Nanobody replacements against a glutaredoxin domain-containing protein

Our target is a glutaredoxin domain-containing protein from unclassified Candidatus Saccharibacteria.

Here is the target sequence: MAKDITIYTTNTCAYCVMVKKWLTAKGKPYQEVNLDETPERAEEAYKISGQLAVPVTVVTKDDDQKEVIIGYNLAKLAPAVS

And here is the starting binder, a nanobody, numbered sequentially along its chain: QVQLQESGGGLVQAGGSLRLSCAASGHTSSIKIMGWFRQAPGKEREFVGAILLSSGLTSYADSVKDRFTISRDNAKNTVYLEMNNLKPEDTAVYYCAAASPAMILHPAPEGWKYWGQGTQVTVSS

Predicted structure:
Amino acid sequence: MAKDITIYTTNTCAYCVMVKKWLTAKGKPYQEVNLDETPERAEEAYKISGQLAVPVTVVTKDDDQKEVIIGYNLAKLAPAVS
Amino acid sequence: QVQLQESGGGLVQAGGSLRLSCAASGHTSSIKIMGWFRQAPGKEREFVGAILLSSGLTSYADSVKDRFTISRDNAKNTVYLEMNNLKPEDTAVYYCAAASPAMILHPAPEGWKYWGQGTQVTVSS
């Protein structure tokens, strides 16, 4: 069961828009970190994902375990946010 | 506008090393990330690796991990691709790319705004 959802994005990221729309359609609230607005947080996203790419979706579960989903990947996103 | 110029390509024997350079000019203060792609004959352009200019953090494709190293010289607006233990399958046109977001779209070519003309790397057996 997802406790918190954070997505790292940029202004020009179409896949980020698709992930956000999907989360909204599933009724899952999320916090957005827009790296064009806060570029200093890019290192944070890199440390979590191991990549310099967006979207990065971080799902924190009720047991505080985190799942990191890179890209528009519904096969991973759907189980993670359930 | 940003212009990118690659150099350092050529012919090298398998197991050898080669260093590519990419010099950026123009409005370089607007770019935050630089990277390398390559395109082999008959294949799609593929991501090789990227470097965040502010911190020097790097990310690499699995196929080149542990063999290739990206570095930067911010004073010269230049990034480098050091390629070691080269294999015939590394033969490609190598492209330098740059983008203004601190991270790019899931390392697909369409997330990169500026591109160089490419430099040929040929690895013979």

Every structure and every effect on binding that follows comes from computation, and none from measurement.

We begin with I51F/S59T, both in the binder's CDR2 loop, and this variant's predicted engagement with the target fades. One replacement brings in an aromatic ring, and the other adds a methyl group beside a hydroxyl. The model cannot place the binder reliably either before or after the change, so there are no contacts to explain the drop. The starting design remains the current lead.

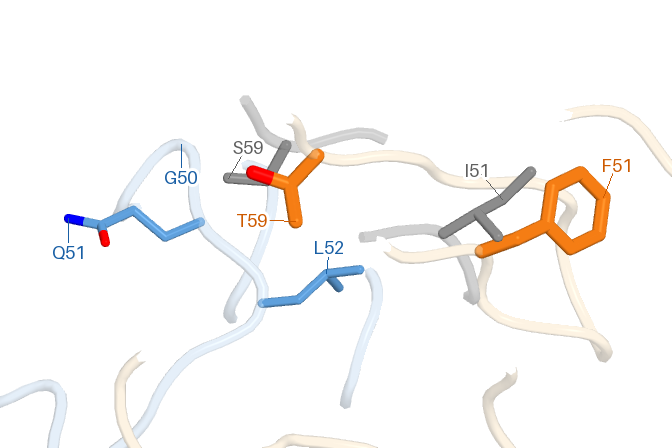
Binder replacements I51F/S59T are shown with target G50, Q51 and L52, with old side chains in gray, new ones in orange and target residues in blue. Each close-up shows one of several predicted models, with close polar atoms joined by dashes; the description keeps to bonds found in a majority of the models.

Next, the binder is changed by I104V/L105M, in CDR3, and what follows is a predicted gain in binding. We now have a defined complex to look at. Binder V104 forms backbone-to-backbone hydrogen bonds with target L52 and V54, while binder M105 rests against target C13, A14 and Y15, where a loop runs into a helix. A flexible, unbranched methionine may fit that corner better than leucine, although this step alone cannot divide the credit. We carry both replacements forward.

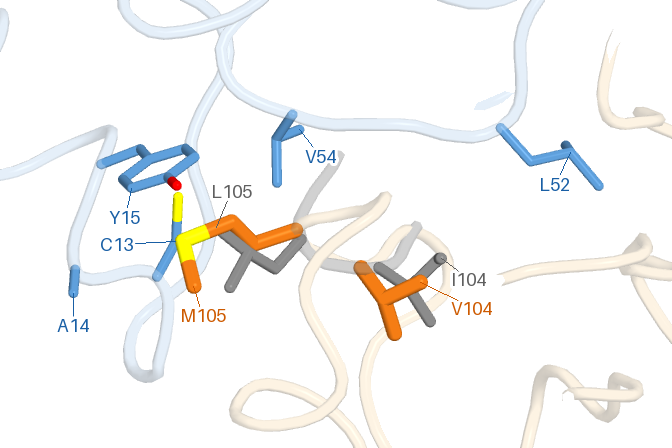
Binder replacements I104V/L105M appear with target C13, A14, Y15, L52 and V54.

In this model, H106L appears to leave the binder better at binding the target. The old histidine and the new leucine both lie against target A53, so this CDR3 position keeps its partner. Alanine offers only a methyl group, and a nonpolar leucine plausibly suits it better than a polar imidazole ring does. L106 joins the current lead.

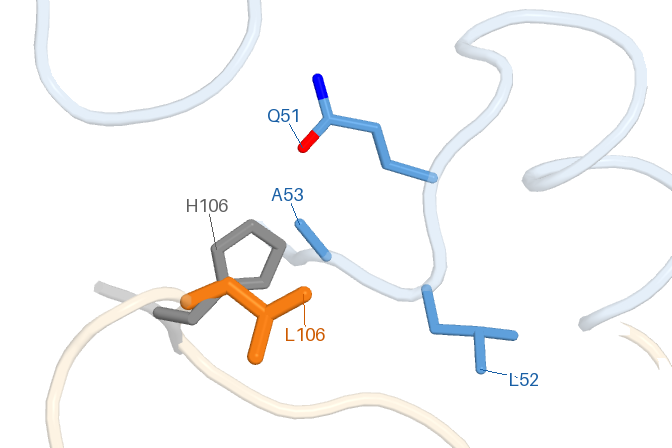
Binder replacement H106L is shown with target Q51, L52 and A53.

Carrying T58R/M105I, the modelled complex appears far less stable than the current lead. Before the change, the backbone of binder T58, in CDR2, hydrogen-bonds to target Y46, and binder M105 covers target C13, A14 and Y15. Afterward, the binder has no dependable placement. The long, charged arginine could disturb CDR2, the branched isoleucine could fit poorly in methionine's place, or both could happen. We keep neither.

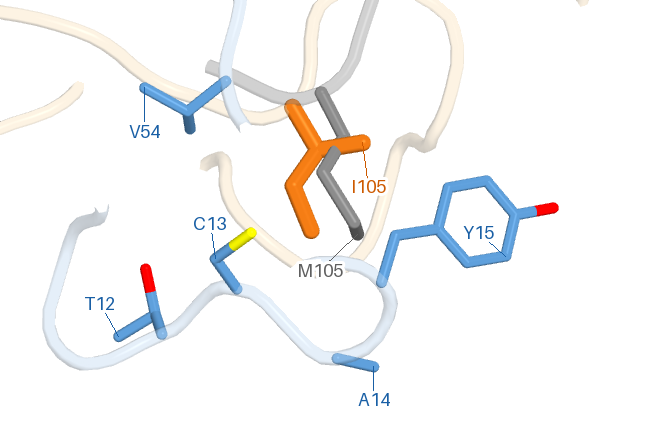
Binder replacement M105I is shown with target T12, C13, A14, Y15 and V54.

The P101S variant shows better predicted binding. Proline at this CDR3 position touches target T10. Serine keeps that contact and adds a hydrogen bond to target D36, whose carboxylate is a natural partner for a hydroxyl. Elsewhere, binder I33 loses touch with target L52, and binder M103 with target A53. The new bond, perhaps helped by a freer backbone, seems to outweigh those losses, and we take S101 forward.

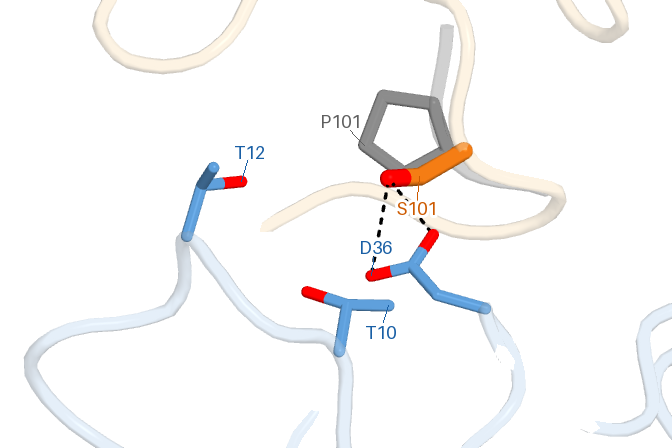
Binder replacement P101S appears with target T10, T12 and D36.

The M103F variant is predicted to bind far less strongly. Binder M103 sits in a largely hydrophobic pocket made of target L35, A42, A45, Y46, L52 and V54. Phenylalanine reaches all of these, and target A53 too. Around it, binder I33 regains target L52, binder S101 adds a hydrogen bond to target T12, and binder A102 trades target P39 for L35. Those contacts do not explain so large a loss. One possibility is that a rigid ring strains a pocket into which methionine can bend. M103 stays.

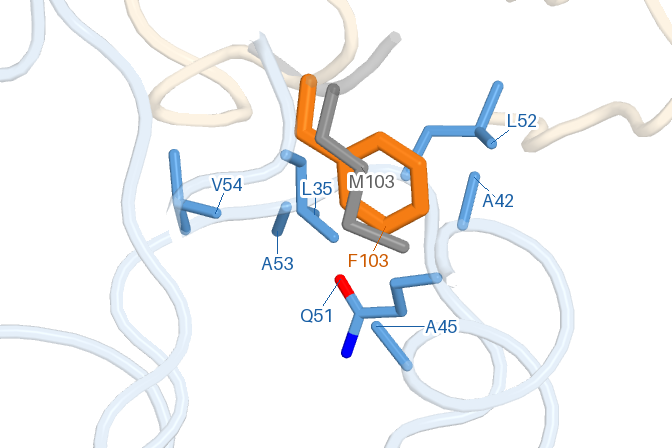
Binder replacement M103F is shown among target L35, A42, A45, L52, A53 and V54.

With L57S/S101Y, predicted engagement with the target fades sharply. In the current lead, binder L57, in CDR2, leans on E43 and Y46 of a target helix, and binder S101 meets target T10 and D36. The variant no longer settles into a trustworthy complex. Serine at 57 would give up nonpolar surface, and tyrosine at 101 may be too large for its site, but we cannot separate the two effects. Both are dropped.

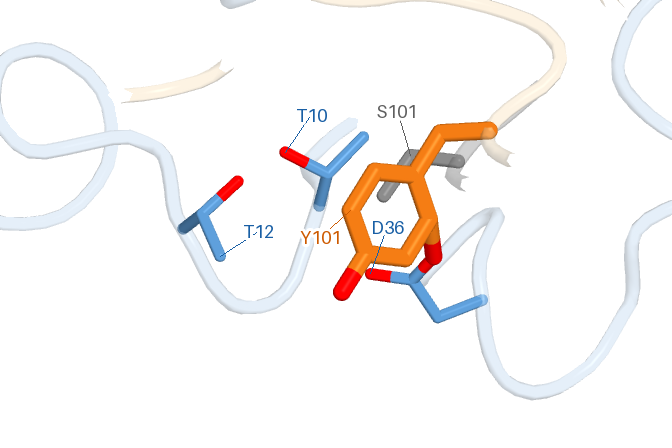
Binder replacement S101Y is shown with target T10, T12 and D36.

Now the binder is changed by I51F/S101E, and what follows is a severe impairment of computed binding. Binder residue 51 only grazes target L52, whether it is isoleucine or phenylalanine. At 101, glutamate gives up serine's contacts with target T10 and D36 for a hydrogen bond to target T12, and it brings a negative charge close to that same D36. Binder M103 also picks up target A53, while binder A102 loses target P39. Repulsion between the acids is a reasonable suspect, though F51 may contribute. The current lead stands.

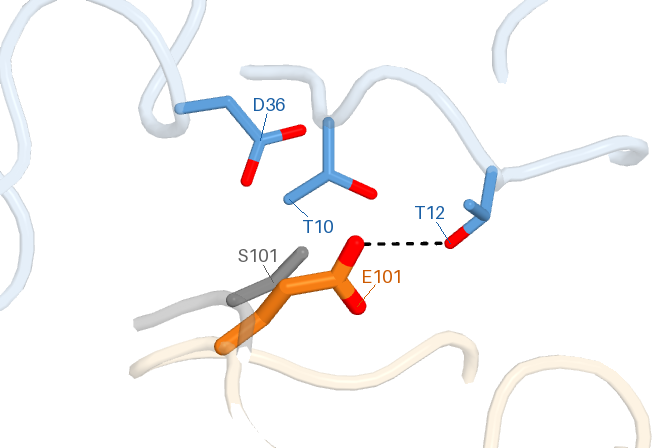
Binder replacement S101E appears with target T10, T12 and D36.

In this model, A102P/A108R appears to make the nanobody a better binder. Both positions are in CDR3. Where binder A102 touches only target P39, proline reaches target L35, P39 and A42. Binder A108 has no lasting partner, whereas arginine lies against target Y15. Binder I33 and L106 also gain contact with target L52, and binder M103 with target A53. Proline may fill space while stiffening the loop, and arginine often sits well against an aromatic ring. Either could account for the gain, and both enter the current lead.

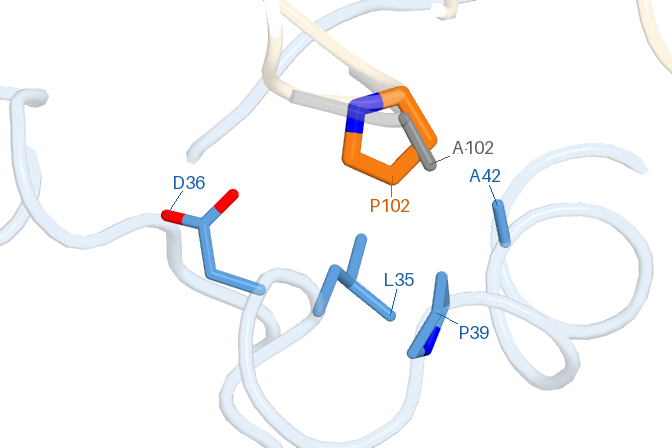
Binder replacement A102P is shown with target L35, D36, P39 and A42.

Carrying S59R, the complex is predicted to be much less stable than the current lead. Binder S59, in CDR2, nestles against target L52 and hydrogen-bonds to its backbone. With arginine there, the model finds no convincing arrangement of the two proteins. A serine that reaches the target backbone implies a close approach, which probably leaves little room for a long, charged side chain. We keep S59.

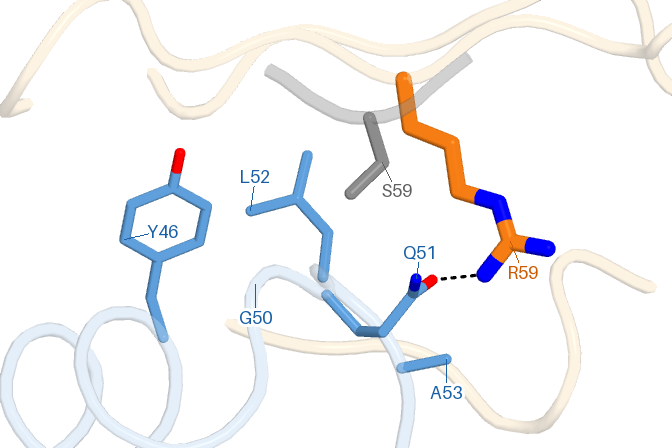
Binder replacement S59R is shown with target Y46, G50, Q51, L52 and A53.

The S55T variant shows essentially unchanged binding in the prediction. Serine and threonine at this CDR2 position both contact target E43. The hydroxyl is preserved and the added methyl finds no new partner, which may be why it matters so little. With nothing gained, the current lead retains S55.

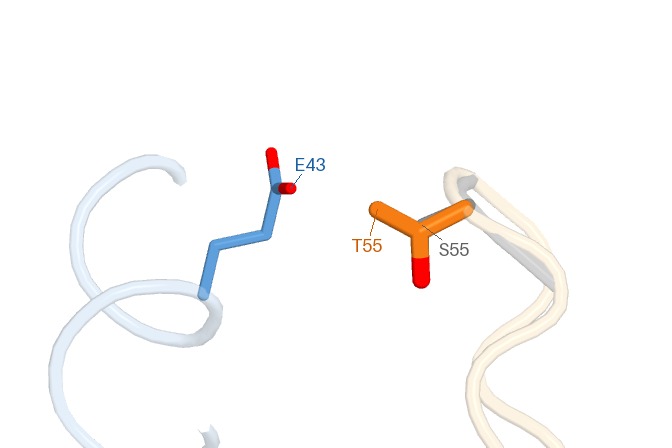
Binder replacement S55T appears beside target E43.

The P102K variant is expected to bind much less strongly. Of proline's partners, target L35, P39 and A42, lysine keeps only A42. The losses extend to the other loops: in CDR1, binder K32 parts from target P39 and binder I33 from target L52, while in CDR2, binder S55 leaves target E43. That pattern suggests that a compact residue at 102 helps the whole binder sit close, and that a long, charged one interferes. P102 stays.

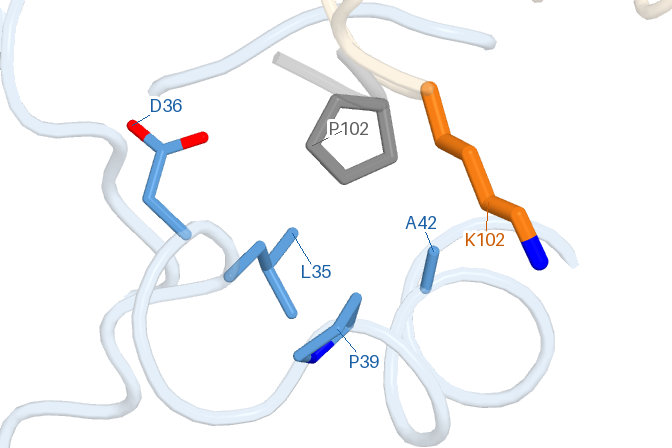
Binder replacement P102K is shown with target L35, D36, P39 and A42.

The S59N variant's modelled engagement with the target remains about steady. Asparagine preserves both the contact with target L52 and the hydrogen bond to its backbone, and it also touches target Q51. Set beside the arginine result, this suggests that the site accepts a small, neutral side chain able to make that bond. The extra contact brings no clear benefit, so we continue with serine.

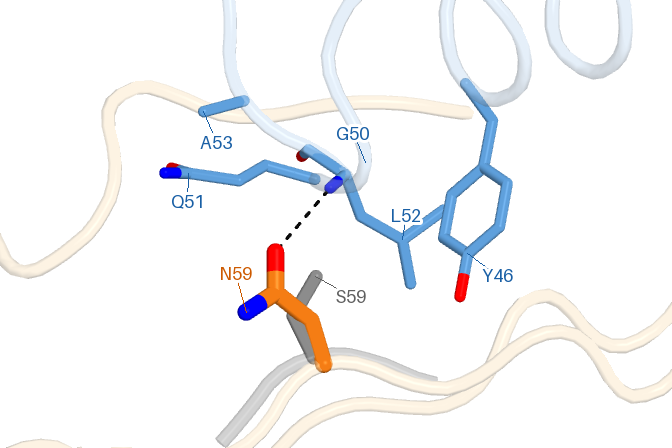
Binder replacement S59N appears with target Y46, G50, Q51, L52 and A53.

In the next step the binder is changed by S59I/S100G, and a large predicted loss of binding follows. Beforehand, binder S59 bonds to the backbone of target L52, and binder S100, in CDR3, just brushes target D36. Afterward, the binder's position is too uncertain to read contacts from. Isoleucine's side chain cannot make a hydrogen bond, and glycine may loosen CDR3, so each is a plausible cause. Neither is carried forward.

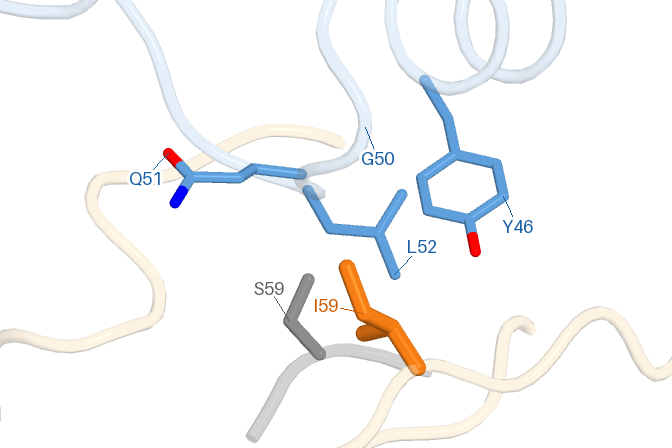
Binder replacement S59I is shown with target Y46, G50, Q51 and L52.

In this model, M105I on its own appears to leave the binder worse at binding the target. Isoleucine still touches target C13 and Y15, but it loses methionine's contact with target A14. Being shorter and branched near the backbone, it probably follows this surface less closely. It may therefore have contributed to the earlier loss alongside T58R, although the lead has changed since then. We keep M105.

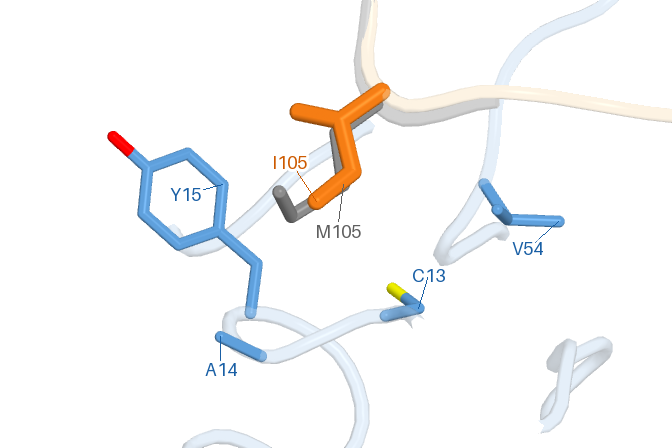
Binder replacement M105I appears with target C13, A14, Y15 and V54.

Carrying M103F/R108I, the computed complex appears less stable than the current lead. Phenylalanine meets the same pocket residues as methionine, and isoleucine at 108 still touches target Y15. The differences lie elsewhere: binder S101 gains a hydrogen bond to target T12, but binder K32 loses target P39, and binder S55 and L57 both lose target E43. A bulkier residue in the pocket may shift the binder along that helix. This would agree with phenylalanine's earlier result, though the part played by I108 is unresolved. Both replacements are set aside.

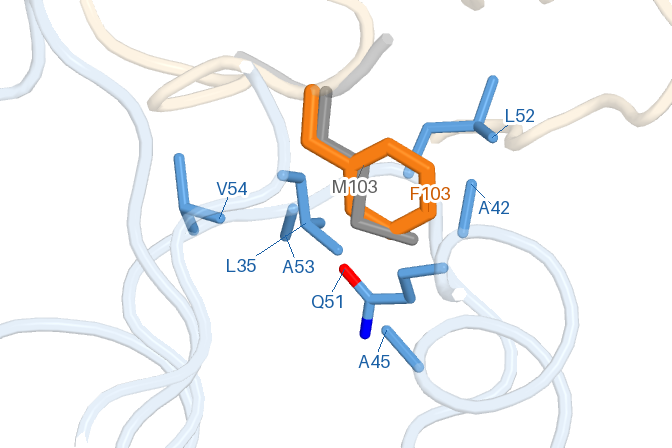
Binder replacement M103F is shown among target L35, A42, A45, L52, A53 and V54.

With L52V/L57F, both in the binder's CDR2, predicted engagement falls steeply. In the current lead, the binder's L52 touches the target's own L52, and binder L57 lies along target E43 and Y46. The variant yields no reliable docking. Both new residues are still hydrophobic, so size and shape are the likelier issue: valine may fall short, or phenylalanine may crowd the helix. Both leucines stay.

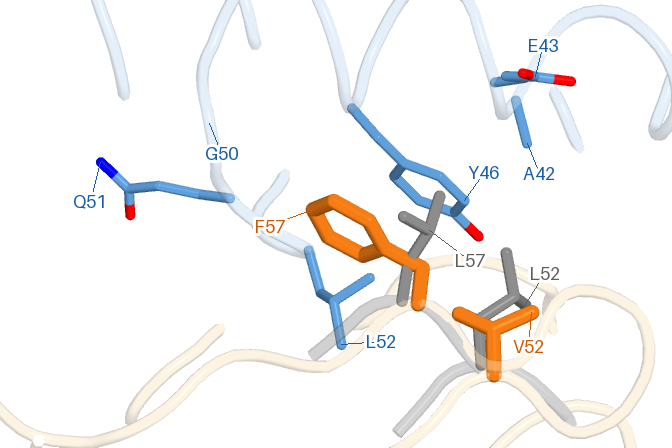
Binder replacements L52V/L57F appear with target A42, E43, Y46, G50, Q51 and L52.

The M105L variant is predicted to bind far less strongly. This restores the starting residue, which holds on to target Y15 but loses target C13 and A14. Next door, binder L106 also loses target L52. Leucine is about as large as methionine, so the unbranched reach of methionine seems to be what counts. That fits the isoleucine result, and it suggests that M105 contributed to the early gain made together with V104. Methionine is retained.

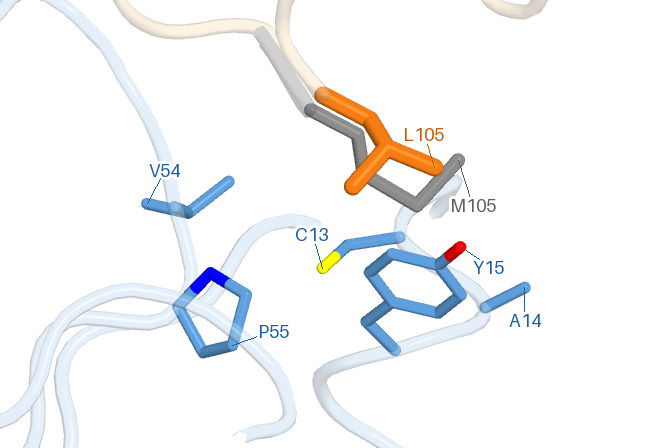
Binder replacement M105L is shown with target C13, A14, Y15, V54 and P55.

The best design overall therefore carries P101S/A102P/I104V/L105M/H106L/A108R, all in CDR3. It is predicted to bind far better than the starting nanobody, and its interface is modelled with confidence.

Here is its sequence: QVQLQESGGGLVQAGGSLRLSCAASGHTSSIKIMGWFRQAPGKEREFVGAILLSSGLTSYADSVKDRFTISRDNAKNTVYLEMNNLKPEDTAVYYCAAASSPMVMLPRPEGWKYWGQGTQVTVSS

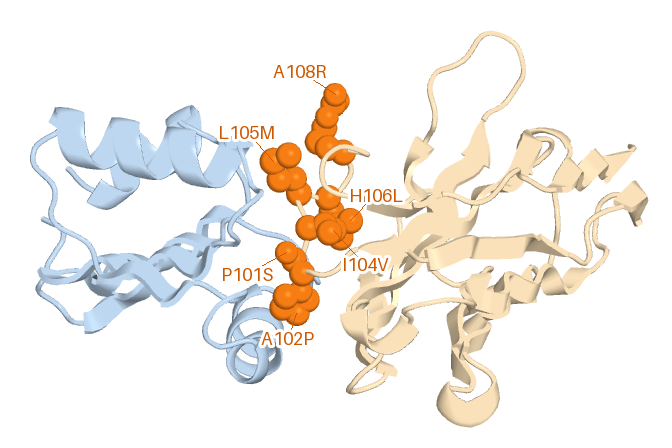
The whole final complex shows the target in pale blue and the binder in pale orange, with side chains that differ from the start as orange spheres.

So what does this target want from a binder? The predictions favor a CDR3 built around two flexible, nonpolar side chains. Binder M103 fills the pocket lined by target L35, A42, A45, Y46 and L52 through V54, and binder M105 covers target C13, A14 and Y15. Between them, binder V104 pairs its backbone with target L52 and V54. Around this core, the predictions favor a small hydrogen-bond donor at 101, facing target D36, and leucine at 106, beside target L52 and A53. Proline at 102, against target L35, P39 and A42, and arginine at 108, against target Y15, are favored as a pair.

The other loops supply support. Binder K32 and I33 touch target P39 and L52, respectively, the binder's leucines at 52 and 57 provide nonpolar contact, and the backbone of binder T58 bonds to target Y46. Binder position 59 does best with a small polar residue, serine or asparagine, that can bond to the backbone of target L52, while position 55 accepts serine or threonine.

The predictions argue against phenylalanine at binder position 103, leucine or isoleucine at 105, lysine at 102 and arginine at 59. With less certainty, because these came in paired replacements, they also disfavor an acidic or bulky residue at 101, isoleucine at 59, and resizing the two CDR2 leucines. Above all, they favor side chains whose shape and polarity match the site, since touching more of the target does not by itself improve predicted binding.